# Mutating a minibinder against Ascaris lumbricoides 3-hydroxyacyl-CoA dehydrogenase

We start with a helical binder of 80 residues: EDLIFEFVEVAKASGNEKDVLKALKEIEKEATEKQKKIIKKIKKEVRKFFKKVKKNPKSLELFPQFLFYLVTLLVWHIKA

It sits against this sequence from Ascaris lumbricoides 3-hydroxyacyl-CoA dehydrogenase: MISAEDTPGFIVNRLLVPYIFEALRMAERGDASMKDIDTAMKLGAGYPMGPFELADYVGLDTTKFIQDGWHEAFPDEALFKPSELLNKLVAEGKYGRKTGQGFYEY

Predicted complex (target, then binder):
């Protein structure tokens, strides 16, 4: 059986993907706009892209696949709860930059 | 234009070692010497991943996680 812990970059993904989903939860609650969250992370933490920009760049389908895998493995962990906003966009075929639409329009 | 984004598209579409390494080579052609050192390390990680896939084909199920990681490396070290 293959563990995600044996994959190069496990630590990065384990911290960065849930961080993207926390940003999603903030937007879903109306705590801040997606644009404001991206700006805050770029200015406040020096990220080259904010979480919504990065997800659109990599692909919402890829980002969803990773989170769904963790949710399947740990269904009771709130950290890995799927995002309704993300799921809707993916179901609509809006995967990010590649498709011209994701969280943002391109 | 955006070679890193082209890498993302190629890697997602093919998911094989040869195409991934070829796409990294294209980025390397336009890279500074400092960036080339990083790309060489990334290529080694790609070879290691696909070596694991040869030993255990189910490891390919982890390619999306691996791809996400590669993109973060390129974004933070090459694009930034």
């Amino acid at each position: 059986m293959i563990s995600a812990e044996d994959t190069p970059g496990f630590i990065v993904n384990r911290l960065l993907v849930p961080y993207i989903f926390e940003a999603l939860r903030m937007a879903e609650r109306g705590d801040a706009s997606m644009k404001d969250i991206d700006t805050a992370m770029k200015l406040g933490a020096g990220y080259p892209m904010g979480p919504f920009e990065l997800a659109d760049y990599v692909g919402l389908d890829t980002t969803k696949f990773i989170q769904d895998g963790w949710h399947e493995a740990f269904p009771d962990e709130a950290l890995f709860k799927p995002s309704e906003l993300l799921n809707k966009l993916v179901a609509e075929g809006k995967y990010g930059r590649k498709t011209g639409q994701g969280f943002y329009e391109y | 234009e955006d070679l890193i984004f082209e890498f993302v598209e190629v890697a997602k579409a093919s998911g094989n070692e040869k195409d991934v390494l070829k796409a990294l080579k294209e980025i390397e052609k336009e890279a500074t010497e400092k960036q080339k050192k990083i790309i060489k390390k990334i290529k080694k990680e790609v070879r290691k991943f696909f070596k694991k896939v040869k030993k255990n084909p189910k490891s390919l199920e982890l390619f999306p996680q691996f791809l996400f990681y590669l993109v973060t490396l390129l974004v933070w070290h090459i694009k930034a």

The binder's fourth helix lays Phe68, Tyr69, Val71, Val75 and Trp76 across a largely hydrophobic surface that includes target Val12, Leu16, Pro48, Tyr57 and Val58. Alongside it, the first helix brings Phe5 against target Tyr57, Arg97 and Lys98. Every structure and outcome here is computed, and none rests on a binding measurement.

1. Does mutating binder phenylalanine 66 to tryptophan leave predicted binding unchanged? No, it goes down. Phe66 rests on target Pro8, whereas tryptophan finds no lasting partner, and binder Thr72 loses touch with target Leu16. The larger double ring may fit this spot poorly. The starting design remains the current lead.

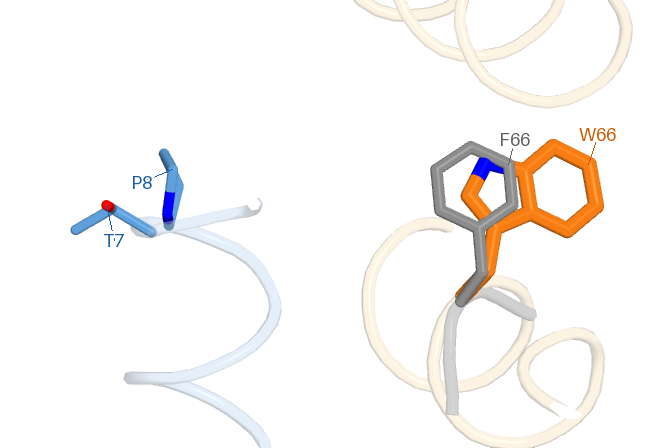
Phenylalanine 66 to tryptophan is shown with the old side chain in gray, the new in orange, and target Thr7 and Pro8 in blue. Only one of the repeated predictions is pictured each time, with dashes for its possible hydrogen bonds; the text goes by what most predictions agree on, which may be fewer bonds.

2. Is lysine 79 to isoleucine a gain, a loss or neutral for predicted binding? A large loss. Lysine lies along target Met49 and Tyr57, but isoleucine keeps only Tyr57. Binder Asp2 also loses its hydrogen bond to target Tyr57 and its salt bridge with target Arg97. A long, flexible chain seems to suit this site better than a branched one.

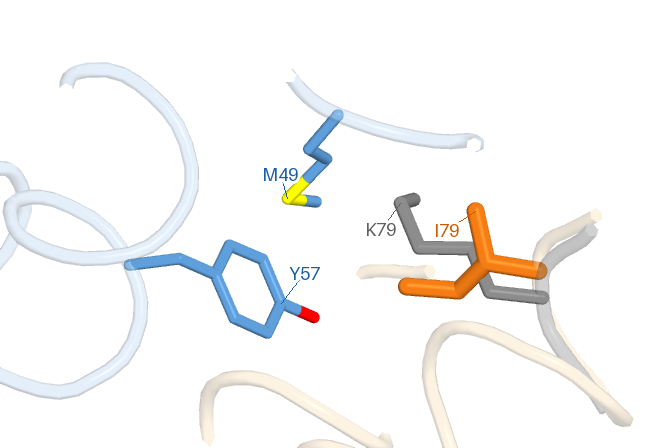
Lysine 79 to isoleucine is shown beside target Met49 and Tyr57.

3. Would you call phenylalanine 66 to tyrosine, tyrosine 69 to methionine and alanine 80 to leucine, together, a gain or a loss? Seemingly a large loss in predicted binding. The original residues cover target Pro8, Gly9, Val12 and Pro48. The mutant cannot be placed reliably on the target, so we can neither read its contacts nor blame any one mutation.

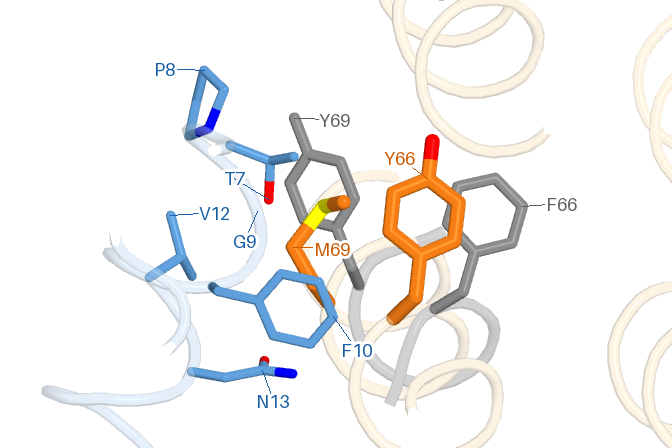
Tyrosine 69 to methionine and phenylalanine 66 to tyrosine appear near target Pro8, Gly9 and Val12.

4. What, is the predicted effect of valine 20 to alanine on binding? Positive. Neither residue, in the second helix, holds a contact with the target. Elsewhere, binder Gln65 and Phe68 settle against target Asn13, while binder Phe66 leaves target Pro8. Altered packing within the binder is possible, but the contacts do not establish a cause. Ala20 is carried forward.

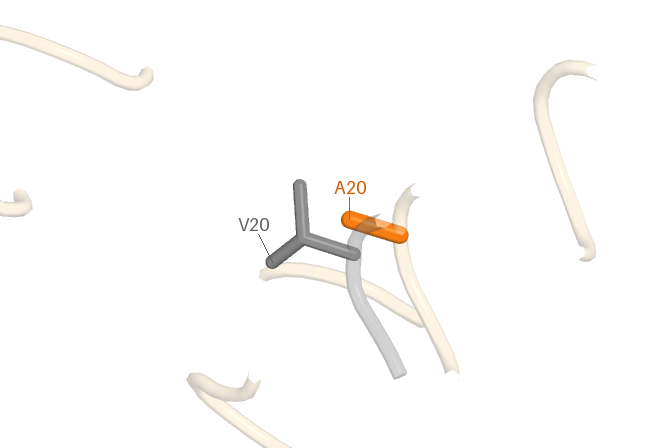
Valine 20 to alanine is shown with no target residue close enough to draw.

5. If you try lysine 12 to aspartate, what do you anticipate? An improvement in predicted binding. This first-helix lysine makes a salt bridge with target Asp61 and a hydrogen bond to the backbone of target Val58. Aspartate pairs with target Lys98 instead, and binder Val8 gains contact with target Tyr57. The new arrangement apparently outweighs the like charge of target Asp61 nearby. Asp12 joins Ala20 in the current lead.

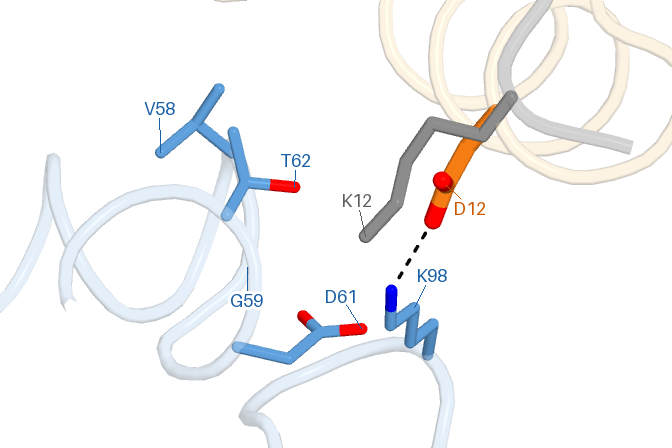
Lysine 12 to aspartate is shown among target Val58, Asp61, Thr62 and Lys98.

6. Is the valine 75 to isoleucine mutant expected to bind less or more avidly than the current lead? About equally. Both side chains nestle against target Pro48, Met49 and Tyr57, although binder Lys79 now slips off that tyrosine. The extra carbon seems tolerated without benefit, and Val75 stays.

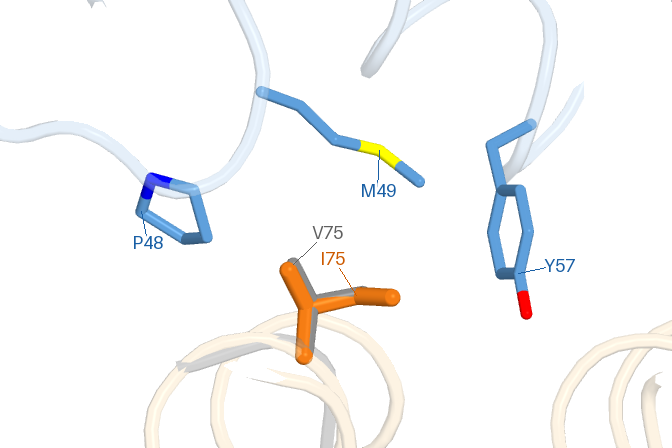
Valine 75 to isoleucine is shown against target Pro48, Met49 and Tyr57.

7. Does phenylalanine 5 to methionine leave modelled binding unchanged? No, it falls. Methionine still touches target Tyr57, Arg97 and Lys98, but the hydrogen bond from the binder backbone to that tyrosine disappears, as does binder Asp2's salt bridge with target Arg97. A flat ring probably holds this corner in place better than a flexible chain.

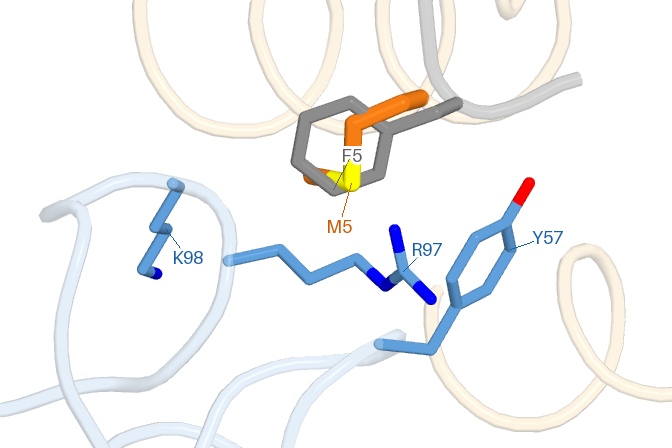
Phenylalanine 5 to methionine appears with target Tyr57, Arg97 and Lys98.

8. How would you class leucine 67 to phenylalanine: gain, loss or neutral? Neutral, by prediction. Leucine only grazes target Thr62, while phenylalanine reaches target Val58. Other binder residues already cover that valine, which may be why the ring adds little. Leu67 stays.

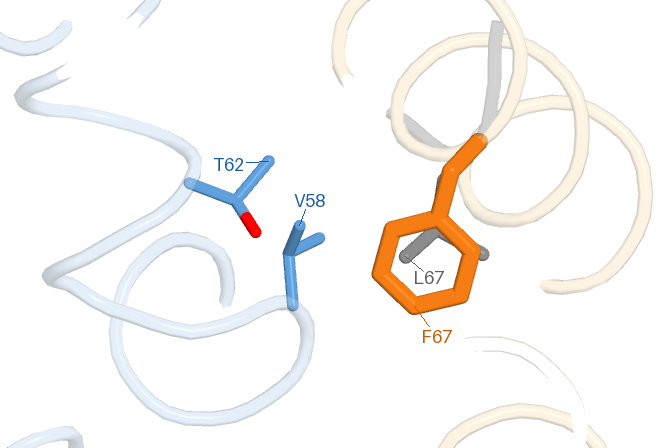
Leucine 67 to phenylalanine is shown near target Val58 and Thr62.

9. In your view, do glutamine 65 to glutamate, leucine 67 to phenylalanine and tryptophan 76 to methionine add up to a gain or a loss? Seemingly a loss in computed binding. Position 65 keeps its contacts, and Phe67 again meets target Val58. Methionine retains target Tyr47 and Pro48 but gives up tryptophan's reach to target Leu16 and Leu54. Since Phe67 alone is neutral, losing the broad indole is a plausible cause, though the new charge at 65 cannot be excluded.

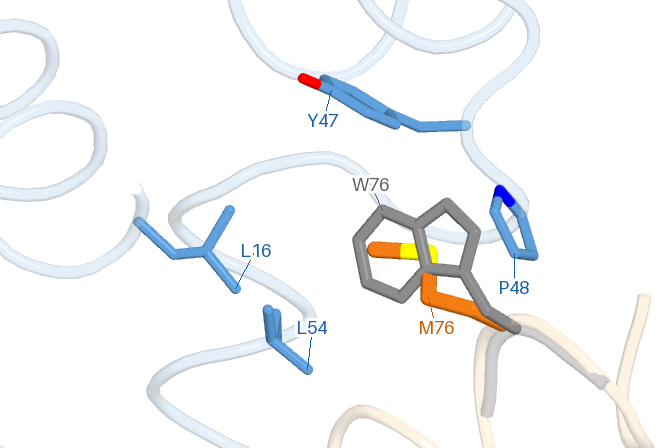
Tryptophan 76 to methionine is shown with target Leu16, Tyr47, Pro48 and Leu54.

10. What is the predicted effect of combining valine 8 to alanine, glutamate 61 to tyrosine and tyrosine 69 to phenylalanine? Negative. Valine presses on target Tyr57 and Val58, whereas alanine scarcely reaches the tyrosine. Binder position 61 still only brushes target Phe65, and the ring at 69 keeps its partners. Thinner packing at position 8 may be responsible, but no mutant isolates it.

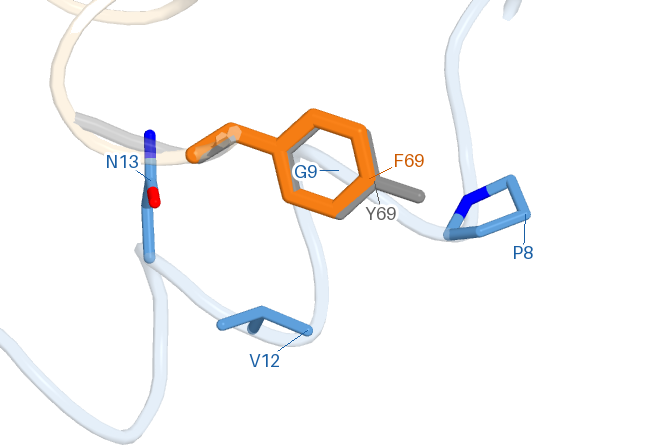
Tyrosine 69 to phenylalanine appears beside target Pro8, Gly9, Val12 and Asn13.

11. What would you anticipate from phenylalanine 66 to tyrosine alone? Essentially no change in predicted binding. Tyrosine keeps the contact with target Pro8, so a six-membered ring seems acceptable with or without a hydroxyl. This shifts suspicion in the third mutant toward Met69 or Leu80, although the lead has changed since then. Phe66 stays.

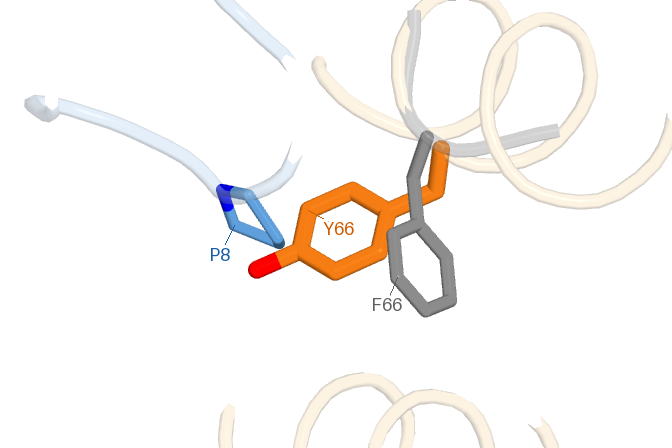
Phenylalanine 66 to tyrosine is shown next to target Pro8.

12. Should the phenylalanine 5 to asparagine mutant bind less or more avidly than the current lead? Far less avidly, the prediction says. Asparagine hardly reaches target Tyr57, Arg97 and Lys98, the backbone hydrogen bond is gone, and binder Val8 leaves target Tyr57. A small polar group apparently cannot replace the ring's surface.

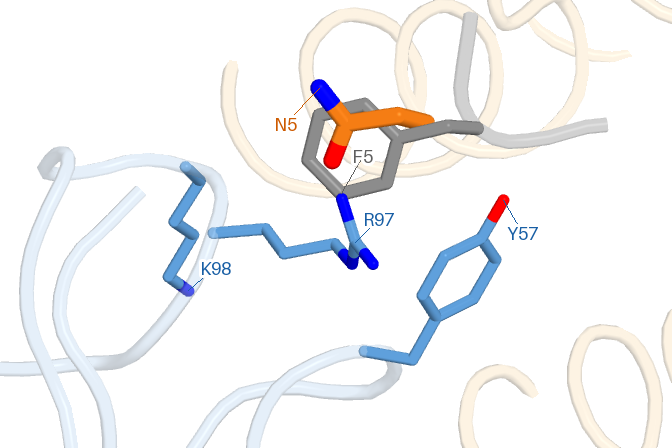
Phenylalanine 5 to asparagine is shown facing target Tyr57, Arg97 and Lys98.

13. Does phenylalanine 5 to aspartate leave predicted binding unchanged? No, it drops steeply. Aspartate touches target Tyr57 and even forms a salt bridge with target Arg97, yet loses target Lys98 and the backbone hydrogen bond. This basic patch seems to want aromatic packing from position 5 more than an opposite charge.

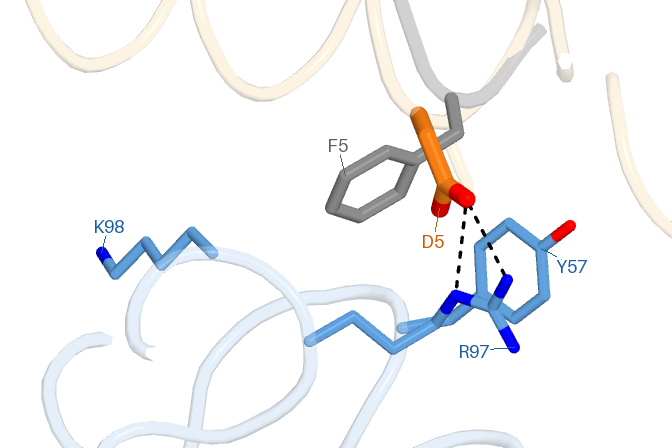
Phenylalanine 5 to aspartate appears alongside target Tyr57, Arg97 and Lys98.

14. Taken together, are isoleucine 4 to valine, alanine 13 to lysine and glutamine 65 to asparagine a gain, a loss or neutral? A predicted gain. Val4 still leans on target Tyr57, and binder position 13 has no lasting contact before or after. Asn65 keeps the backbone hydrogen bond to target Asn13 but releases target Ile66, while binder Phe68 gains target Asn13. These contacts neither explain the gain clearly nor single out a mutation. All three are carried forward.

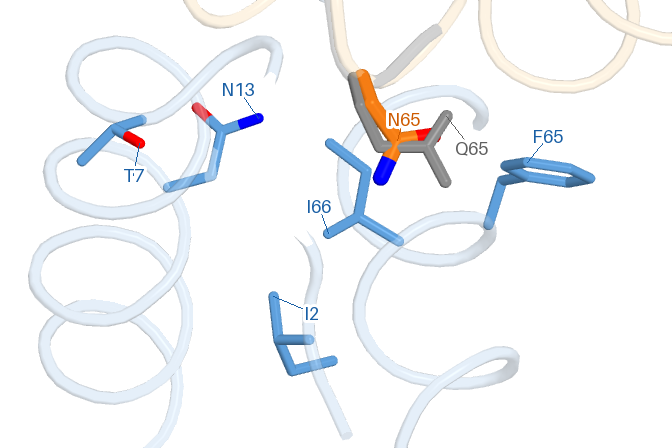
Glutamine 65 to asparagine is shown near target Asn13, Phe65 and Ile66.

15. What is the computed effect of glutamate 61 to aspartate on binding? Neutral. Either acid merely skims target Phe65, so length probably matters little at this fringe of the interface. Glu61 stays.

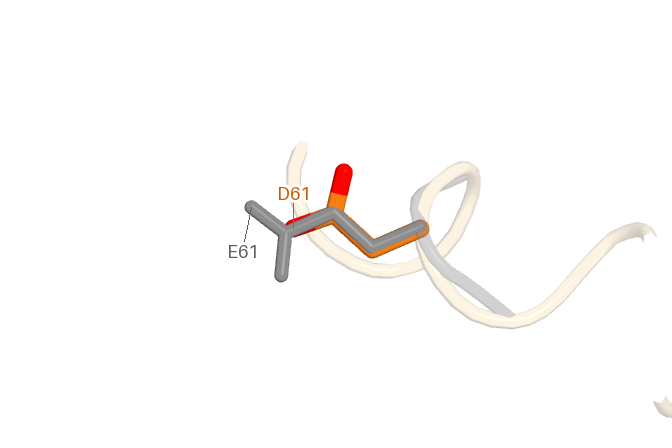
Glutamate 61 to aspartate is shown without target residues, none being near enough to draw.

16. If you try threonine 72 to alanine, what outcome do you expect? Essentially no change in modelled binding. Threonine sits against target Val12 and Leu16, which alanine only just reaches. Neighbouring binder rings cover both, perhaps making the threonine dispensable. The current lead stands.

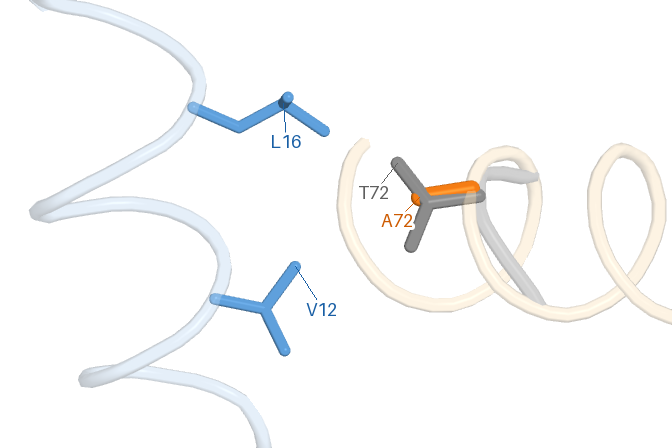
Threonine 72 to alanine is shown beside target Val12 and Leu16.

The best design carries Val4, Asp12, Lys13, Ala20 and Asn65. Its interface is confidently modelled, and it is predicted to bind far better than the start.

Its sequence is: EDLVFEFVEVADKSGNEKDALKALKEIEKEATEKQKKIIKKIKKEVRKFFKKVKKNPKSLELFPNFLFYLVTLLVWHIKA

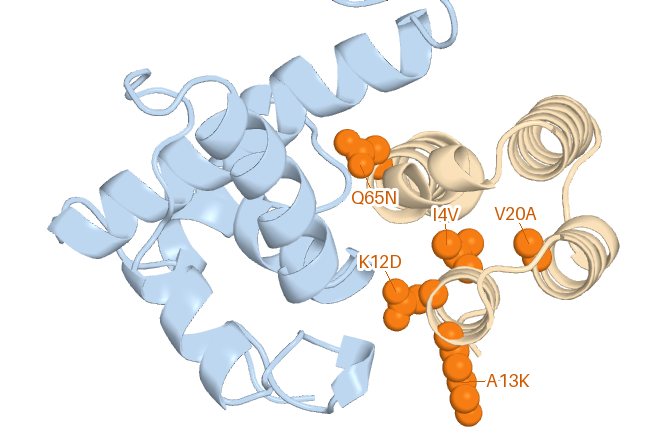
The final complex shows the target in pale blue, the binder in pale orange, and side chains that differ from the start as orange spheres.

So what does this target want? The predictions favor a hydrophobic fourth helix, with Phe68 over target Leu16, Val17 and Ile20, Tyr69 over target Pro8 and Val12, and Trp76 spanning target Leu16 and Leu54. The case for those rings rests on contacts and combined mutations. Single mutations argue more directly for an aromatic ring at binder position 5, aspartate at 12 facing target Lys98, a long lysine at 79, and alanine at 20, away from the interface. Binder Asp2 and valines 4, 8, 71 and 75 help enclose target Tyr57.

The predictions tolerate modest swaps at binder positions 61, 67, 72 and 75, and tyrosine at 66. They disfavor tryptophan at 66, isoleucine at 79 and every replacement tried for Phe5, especially the small polar and charged ones.